# What does a YlbF family regulator want from a nanobody?

The target is a YlbF family regulator from Marvinbryantia, or possibly one domain of it. The site is a largely helical surface that mixes hydrophobic, polar and charged side chains.

Target sequence: MQDTIDIYTKALIRVIQDSREYRAFCRAKNKVSGMPELKKQIDDYRTQVYRLQYEGDTETLYDRVQEFNTEHAQFRRDPLVNEYLNSELAVCRMLQKVAAGLADALDLDLDEVAQEIRS

Starting nanobody: QVQLVESGGGLVQAGGSLRLSCAASGSVSDINRVGWYRQAPGKERELVAAIPENGGTTYYADSVKGRFTISRDNAKNTVYLQMNSLKPEDTAVYYCAALDFYENEVYWGQGTQVTVSS

Structure prediction before any mutation:
């Protein structure tokens, strides 16, 4: 049976799909699905956050984040936007915990390999 | 809410060393990058060193390369800045800052004074 990992992966997916965190995200997604303009605004916001964090100089990153958040404070206060983004964040944190748990349990030193590249 | 407390500042003679600490409390386990900024009187705040949570590539400003070393102790939620071969131009208030990539937020400490006498 070559699919043993596959079986446990599917079981993990089912547990995640039954979680409080994922169900909250699905409810927020469903509310936004009928509002294509709001969905576009949320997607544009997420794209800008990604570009802000991963594109550009480390030297200015912290100032750019603060400026961005000031600029978008009113958008983030919209209750449905807040619900969508916070519930999505909760799912992302759960997935990060799973990935970190696997890396730690398997004694993977991925970050140390990256650190061997000196400036 | 994340709270950052700096310590280790003080008065030191040129050529001396100091070690700054930035202790974090709250929900800091999700913060991907911690940095040290400094601000001298009448100057803009500048980033001098930064370290990601998972030990990626450190950043150093050219003015401090070879003299300053940033490090992290995740068990203590603390980031350190070892400052060697200090010069009078290193005199500033040093602030730690933590960036939370998931919430896209920056948190600042209140600062610690470093004074380097000639």
């Amino acid at each position: 049976m070559q699919d043993t990992i596959d079986i446990y992966t599917k079981a993990l997916i089912r547990v995640i799909q039954d979680s409080r965190e994922y169900r909250a995200f699905c409810r927020a997604k469903n509310k936004v699905s009928g509002m294509p303009e709001l969905k576009k605004q949320i997607d544009d916001y997420r794209t800008q956050v990604y570009r802000l964090q991963y594109e550009g100089d480390t030297e200015t990153l912290y100032d750019r984040v603060q400026e961005f958040n000031t600029e978008h404070a009113q958008f983030r206060r919209d209750p449905l936007v807040n619900e969508y983004l916070n519930s999505e964040l909760a799912v992302c944190r759960m997935l990060q915990k799973v990935a970190a748990g696997l890396a730690d349990a398997l004694d993977l030193d991925l970050d140390e390999v990256a650190q061997e590249i000196r400036s | 809410q994340v709270q950052l407390v700096e310590s280790g500042g003080g008065l030191v003679q040129a050529g001396g060393s100091l070690r700054l600490s930035c202790a974090a409390s709250g929900s800091v386990s999700d913060i991907n990058r911690v940095g040290w900024y400094r601000q001298a009187p009448g100057k803009e705040r500048e980033l001098v060193a930064a370290i990601p949570e998972n030990g990626g590539t450190t950043y150093y400003a050219d003015s401090v390369k070879g003299r300053f070393t940033i490090s992290r102790d995740n068990a203590k939620n603390t980031v350190y800045l070892q400052m060697n071969s200090l010069k009078p131009e290193d005199t500033a208030v040093y602030y730690c800052a933590a960036l939370d990539f998931y919430e896209n937020e920056v948190y600042w400490g209140q600062g610690t004074q470093v004074t380097v006498s000639s």

All structures and outcomes here are computed predictions, and real binding may differ. Numbering is sequential along each chain, and CDR1, CDR2 and CDR3 are the nanobody's binding loops. Each round makes replacements in the working design, the best nanobody so far.

## Round 1

The binder's Gly35, in CDR1, forms a backbone hydrogen bond with target Tyr62. Its Asn104, in CDR3, touches target Val49 and hydrogen-bonds to Gln53 and Asn69. How do proline in place of Gly35 and tryptophan in place of Asn104 rate?

Harmful to binding, the prediction suggests. No reliable complex emerges. Proline may distort the backbone, and tryptophan may crowd a polar spot, but their effects cannot be separated.

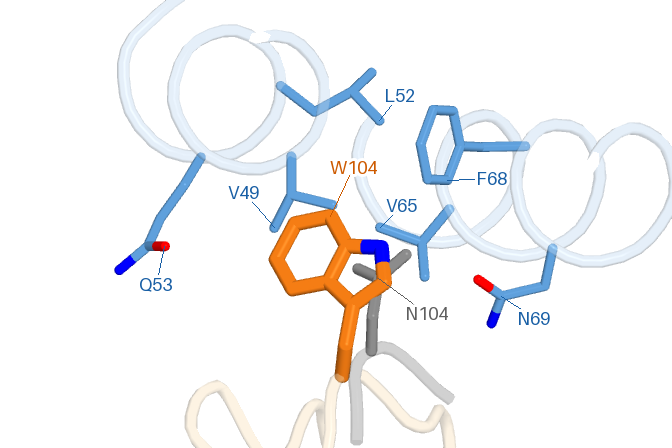
Tryptophan (orange) in place of Asn104 (gray), with target residues in blue, including Val49, Gln53 and Asn69. Only one of the repeated predictions is pictured each time, with dashes for its possible hydrogen bonds; the text goes by what most predictions agree on, which may be fewer bonds.

## Round 2

The binder's Tyr59, in CDR2, rests against target Thr58. Does arginine in place of Tyr59 improve binding, or is it a liability?

It is a predicted liability. The binder's placement becomes uncertain, perhaps because a flexible, charged chain cannot reproduce the ring's packing.

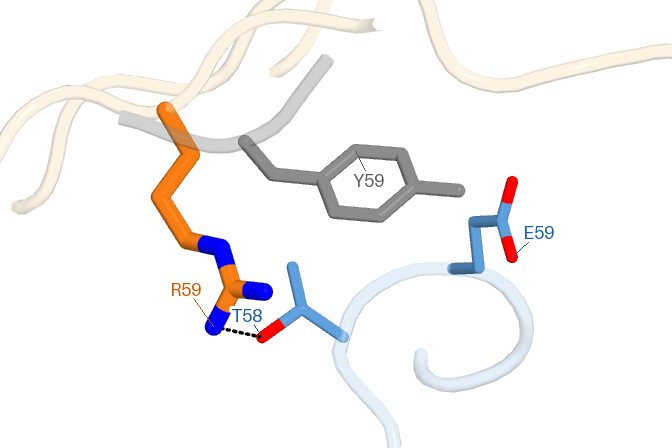
Arginine in place of Tyr59, with target Thr58 and Glu59.

## Round 3

In CDR2, Asn54 grazes target Asp111, and the Gly55 backbone hydrogen-bonds to target Gln115. Would serine in place of Asn54 and histidine in place of Gly55 be worth keeping?

Not especially; predicted binding barely changes, and neither is kept. Serine still grazes target Asp111, while histidine trades the hydrogen bond for packing against target Asp111 and Glu112, apparently an even exchange.

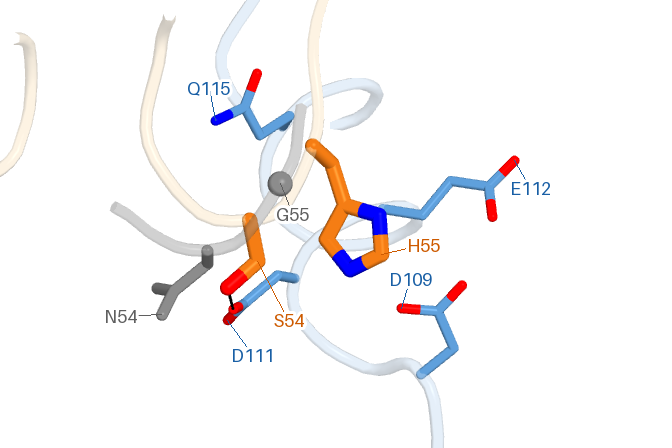
Serine in place of Asn54 and histidine in place of Gly55, with target Asp111, Glu112 and Gln115.

## Round 4

The binder's Glu53, in CDR2, has no consistent target contact. Would leucine in place of Glu53 make it bind any differently?

No, essentially no differently in the model, so glutamate stays. Leucine finds no partner either. Elsewhere, binder Arg33 loses its hydrogen bond to target Thr58, and binder Asp100 its salt bridge to target Arg93, at little apparent cost.

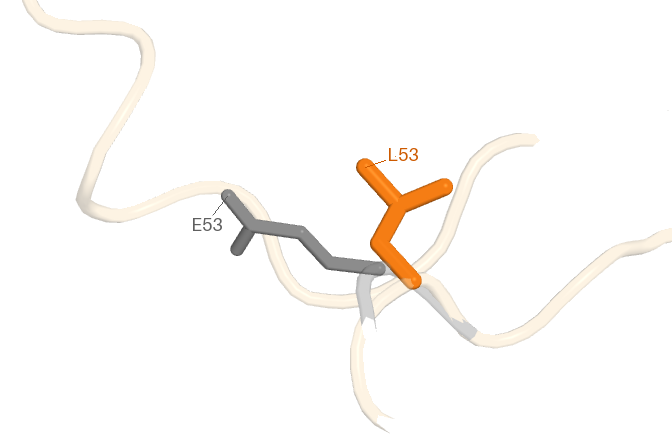
Leucine in place of Glu53, with no target residue close enough to show.

## Round 5

The binder's Asp30, in CDR1, just brushes target Gln96. How does glutamate in place of Asp30 alter the interaction?

It leaves the predicted strength about the same, and aspartate stays. Glutamate makes no lasting contact. Hydrogen bonds from binder Arg33 and Trp108 to target Thr58 and Gln66 disappear, suggesting that neither is essential.

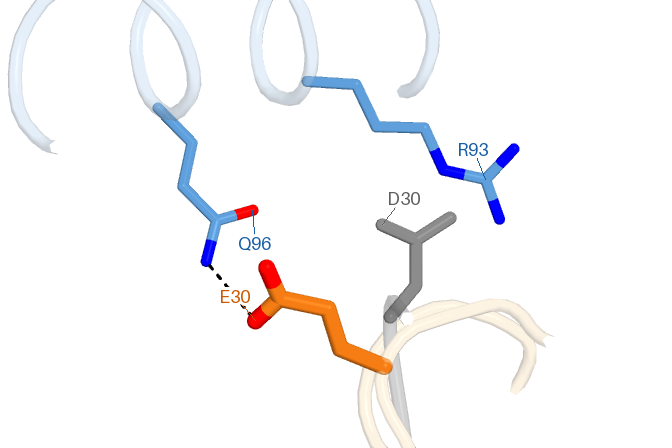
Glutamate in place of Asp30, with target Arg93 and Gln96.

## Round 6

The binder's Glu105, in CDR3, only skims target Val65 and Asn69. How does tyrosine in place of Glu105 rate?

Neutral for predicted binding, and it is not adopted. The ring skims the same residues, so it probably buries little extra surface.

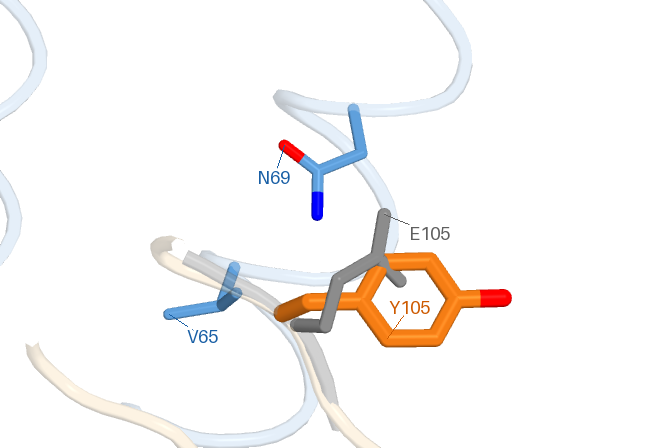
Tyrosine in place of Glu105, with target Val65 and Asn69.

## Round 7

In CDR3, Asp100 and Glu103 both form salt bridges with target Arg93, and Glu103 also lies against target Leu89. Do tyrosine in place of Asp100 and leucine in place of Glu103 help or hinder?

They greatly improve predicted binding, and both enter the working design. Their backbones hydrogen-bond to target Gln53 and Arg76, respectively, and the leucine nestles against target Leu85 and Leu89. Binder Asn32 and Leu99 also gain contact with target Gln53, though contacts with target Gln66 and Gln96 are lost. Covering the hydrophobic patch plausibly outweighs the salt bridges, but this round cannot divide the credit.

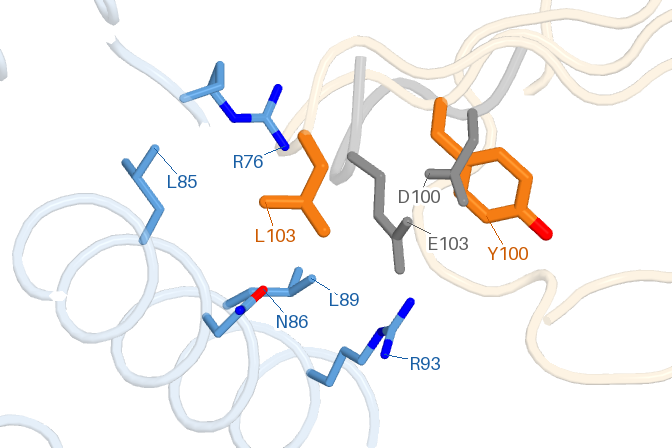
Tyrosine in place of Asp100 and leucine in place of Glu103, with target Arg76, Leu85, Leu89 and Arg93.

## Round 8

The binder's Leu103 now contacts target Arg76, Leu85 and Leu89. Would isoleucine in place of Leu103 be worth keeping?

No, predicted binding declines sharply. Isoleucine retains only the contact with target Leu89. It is similarly hydrophobic but branches nearer the backbone, so shape seems to matter here.

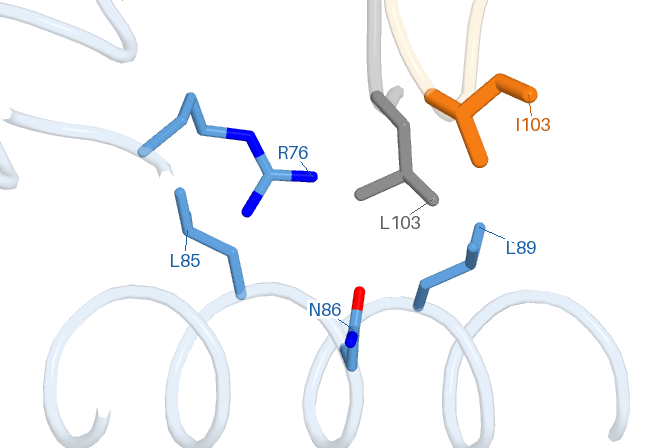
Isoleucine in place of Leu103, with target Arg76, Leu85 and Leu89.

## Round 9

The binder's Gly35 backbone bonds to target Tyr62, and its Tyr102, in CDR3, leans on target Leu89. Would aspartate in place of Gly35 and phenylalanine in place of Tyr102 change binding?

Yes, it is predicted to be weaker. Aspartate hydrogen-bonds to target Tyr62, and phenylalanine reaches target Arg46, Glu88, Leu89 and Cys92. However, binder Asp30 loses a salt bridge to target Arg93, and binder Leu103 its bond to target Arg76. Those losses, or the cost of partly burying aspartate's charge, may outweigh the added contacts.

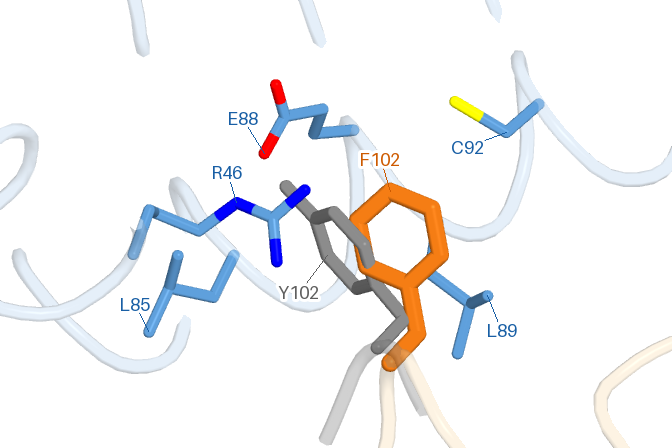
Phenylalanine in place of Tyr102, with target Arg46, Glu88, Leu89 and Cys92.

## Round 10

The working design still has Tyr102 against target Leu89. How does leucine in place of Tyr102 alter the interaction?

The predicted interaction is greatly diminished. No dependable binding arrangement appears, which hints that this position needs more than a hydrophobic side chain, perhaps tyrosine's broad ring or its hydroxyl.

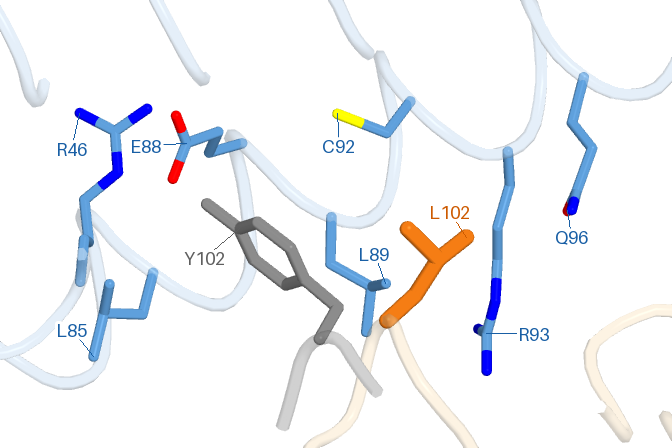
Leucine in place of Tyr102, with target Arg46, Leu85, Glu88 and Leu89.

## Round 11

The binder's Leu99, in CDR3, sits among target Gln53, Leu61, Tyr62 and Val65. How does glutamate in place of Leu99 rate?

Very harmful to predicted binding. The model cannot place the binder with confidence. A carboxylate would probably shed water in this mostly nonpolar pocket without finding a compensating charge.

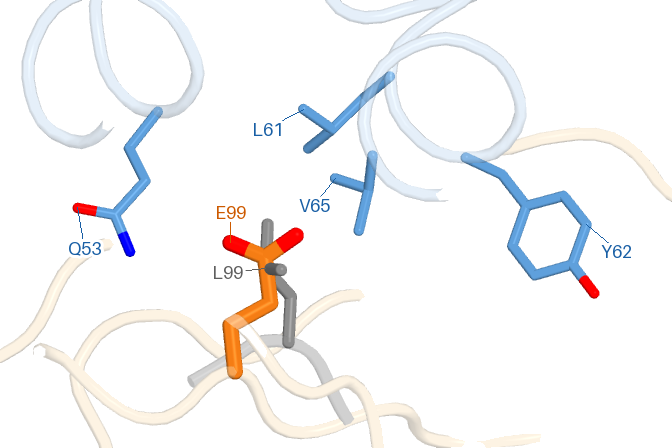
Glutamate in place of Leu99, with target Gln53, Leu61, Tyr62 and Val65.

## Round 12

The binder's Val28, in CDR1, makes no regular contact with the target. Is threonine in place of Val28 an improvement or a liability?

It improves predicted binding and joins the working design. Threonine has no regular target contact either, so direct contacts do not explain the gain. Its hydroxyl might influence how the loop presents neighboring residues.

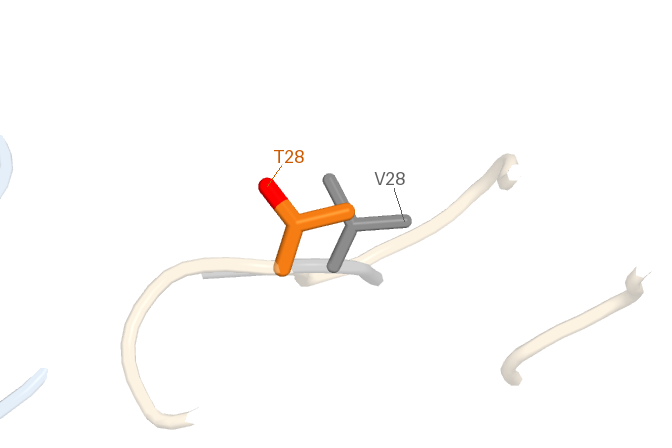
Threonine in place of Val28, with no target residue near enough to draw.

## Round 13

The binder's Asn54 now brushes target Gln115, while its Leu103 covers target Leu85 and Leu89. Would serine in place of Asn54 and glutamate in place of Leu103 be worth adopting?

No, computed binding falls steeply. Serine keeps the faint contact, while glutamate exchanges the hydrophobic packing for a salt bridge to target Arg93. Binder Tyr102 also loses its hold on target Glu88. Since the serine was part of a neutral pair in round 3, the glutamate is the likelier cause, though it is not tested alone.

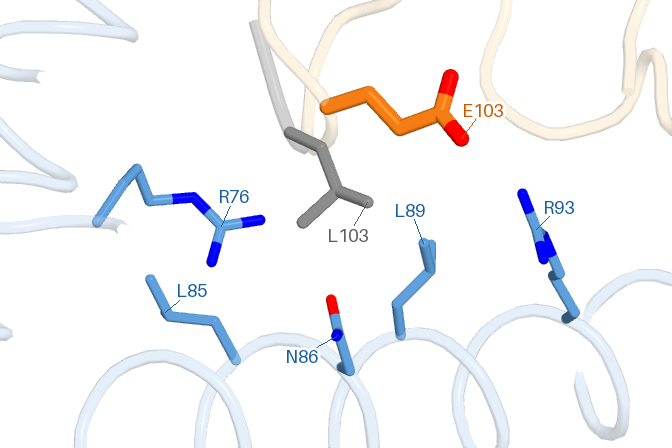
Glutamate in place of Leu103, with target Leu85, Leu89 and Arg93.

## Round 14

The binder's Glu53 still lacks a steady partner on the target. Would leucine in place of Glu53 make the present working design bind differently?

Yes, far more weakly, according to the prediction. Leucine gains no contact, while binder Ser27 loses its contacts with target Arg93 and binder Ser29 its hydrogen bond to target Gln96. The effect seems indirect. The same replacement was neutral in round 4, so tolerance can depend on the rest of the design.

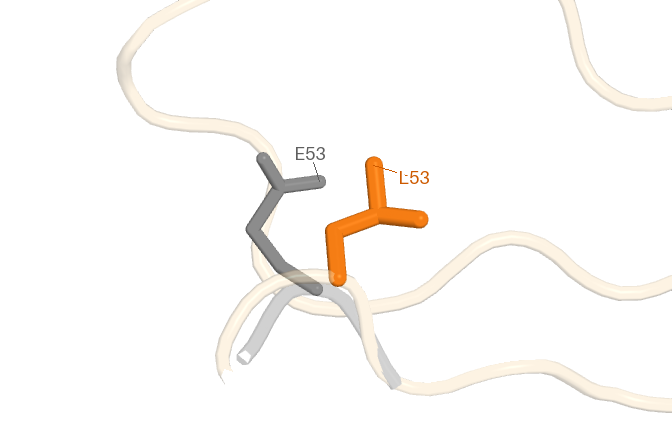
Leucine in place of Glu53, with the old binder overlaid on the new pose and no target residue close enough to show.

## Round 15

The binder's Tyr100 backbone bonds to target Gln53. Its Tyr102 now lies against target Arg46, Leu85, Glu88 and Leu89, hydrogen-bonding to Glu88. How do leucine in place of Tyr100 and phenylalanine in place of Tyr102 alter the interaction?

The modelled interaction is much diminished. Leucine preserves the backbone bond, but phenylalanine only packs against target Glu88 and Leu89, and binder Leu103 slips off target Leu85. The missing hydroxyl at position 102 is a plausible cause, although either replacement could contribute.

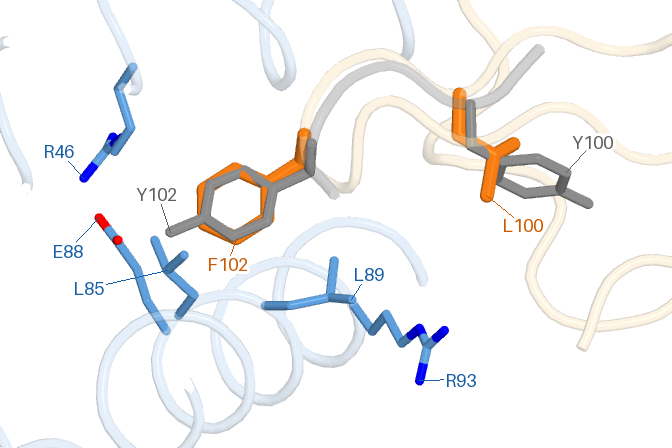
Leucine in place of Tyr100 and phenylalanine in place of Tyr102, with target Arg46, Leu85, Glu88 and Leu89.

## Round 16

The binder's Asp30 forms a salt bridge with target Arg93, and its Tyr100 backbone bonds to target Gln53. How do glutamate in place of Asp30 and valine in place of Tyr100 rate?

Harmful to expected binding. Both interactions survive, but binder Ser27 and Ser29 lose their hydrogen bonds to target Arg93 and Gln96. The longer acid or the missing ring may shift CDR1.

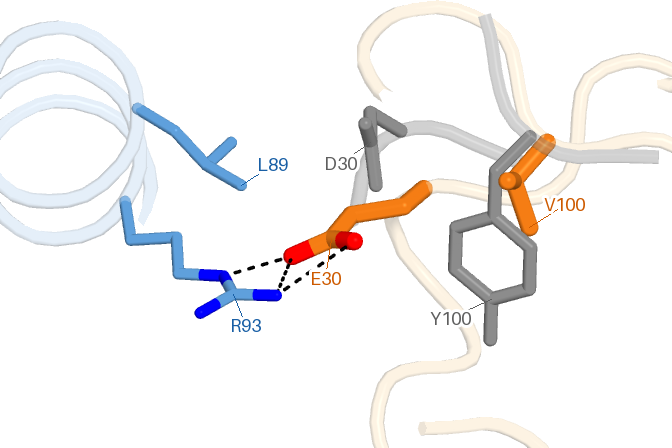
Glutamate in place of Asp30 and valine in place of Tyr100, with target Leu89 and Arg93.

## Round 17

The binder's Tyr59 rests on target Thr58 and Glu59, and its Tyr102 bonds to target Glu88 and packs around it. Do asparagine in place of Tyr59 and tryptophan in place of Tyr102 help or hinder?

They are a serious predicted liability. No convincing complex forms. Asparagine may offer too little packing surface, and tryptophan too much bulk.

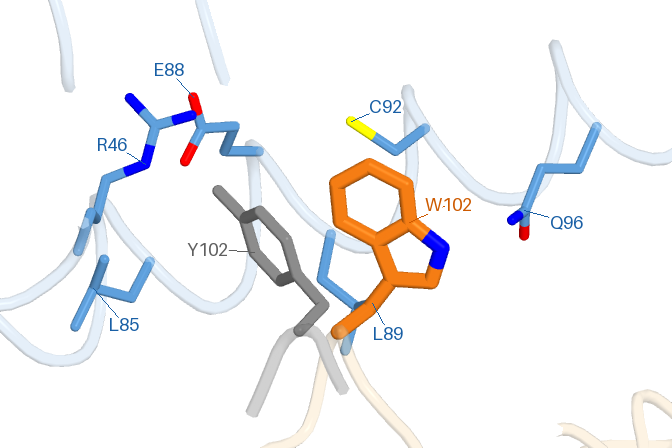
Tryptophan in place of Tyr102, with target Arg46, Leu85, Glu88 and Leu89.

## Round 18

In CDR1, Asn32 hydrogen-bonds to target Gln53 and Tyr54. In CDR3, Phe101 presses against target Val49, Tyr50, Gln53 and Tyr54. Would serine in place of Asn32 and tyrosine in place of Phe101 be worth keeping?

No, predicted binding declines greatly. Serine loses contact, probably being too short, and tyrosine no longer touches target Val49. New hydrogen bonds form to target Gln53, Tyr54 and Tyr62, but those from binder Ser27 and Ser29 disappear, suggesting a shifted, poorer fit.

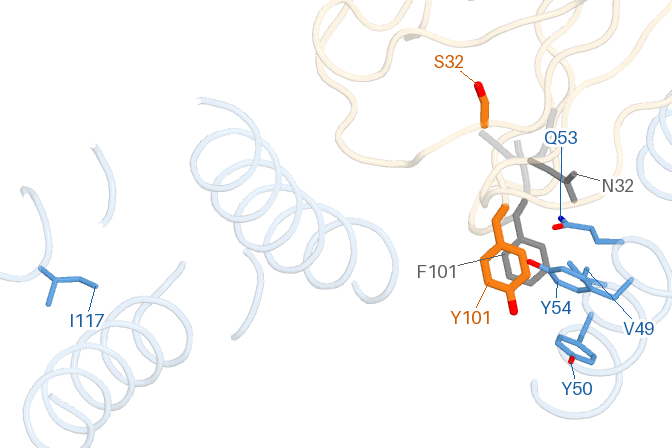
Serine in place of Asn32 and tyrosine in place of Phe101, with target Val49, Tyr50, Gln53 and Tyr54.

## Round 19

The binder's Ser27, in CDR1, touches and hydrogen-bonds to target Arg93. Would arginine in place of Ser27 change binding?

Yes, it is expected to be weaker. The new arginine lies against target Arg93, where the like charges probably repel. Binder Ser29 also leaves target Gln96 and bonds to that same Arg93.

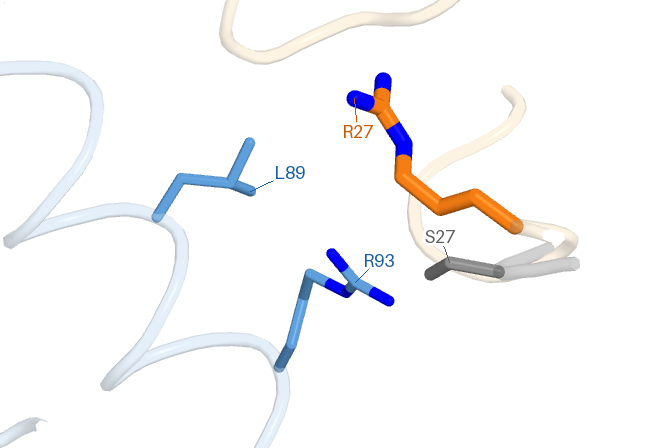
Arginine in place of Ser27, with target Leu89 and Arg93.

## Which design comes out best?

The working design from round 12 does, with threonine in place of Val28, tyrosine in place of Asp100 and leucine in place of Glu103. It is predicted to bind far better than the starting nanobody, though confidence in its interface is moderate.

Final sequence: QVQLVESGGGLVQAGGSLRLSCAASGSTSDINRVGWYRQAPGKERELVAAIPENGGTTYYADSVKGRFTISRDNAKNTVYLQMNSLKPEDTAVYYCAALYFYLNEVYWGQGTQVTVSS

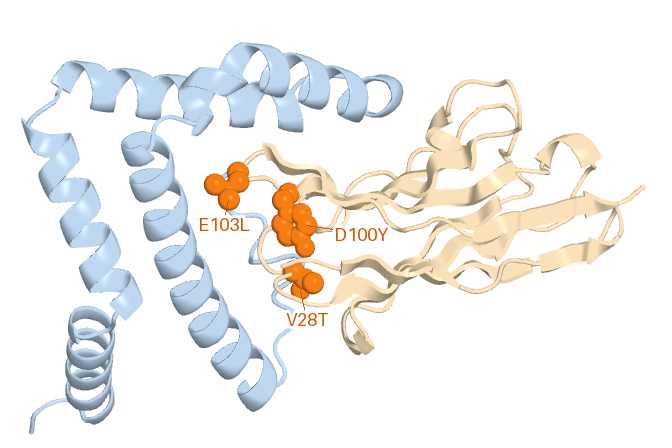
The whole final complex, with the target in pale blue, the binder in pale orange and side chains that differ from the start as orange spheres.

## What does this target want from a binder?

The predictions favor a CDR3 with well-fitted hydrophobic and aromatic side chains. Leucine suits binder position 99, against target Leu61, Tyr62 and Val65, and position 103, against target Leu85 and Leu89. Tyrosine suits position 102, where it shares the latter patch and bonds to target Glu88. In CDR2, Tyr59 supplies a ring against target Thr58 and Glu59.

Around these, the predictions favor compact polar residues, with binder Ser27 and Asp30 meeting target Arg93, and binder Ser29 meeting target Gln96. Binder Asn32, Tyr100, Phe101 and Asn104 all engage target Gln53, and binder Gly35 meets target Tyr62, although these positions change only in paired replacements. Binder Thr28 and Glu53 are preferred in the final design despite having no steady target contact.

The predictions argue against acids at binder positions 99 and 103, isoleucine at 103, arginine at 27 or 59, and giving up Tyr102. On this surface, an extra salt bridge or hydrogen bond appears a poor trade for snug hydrophobic packing.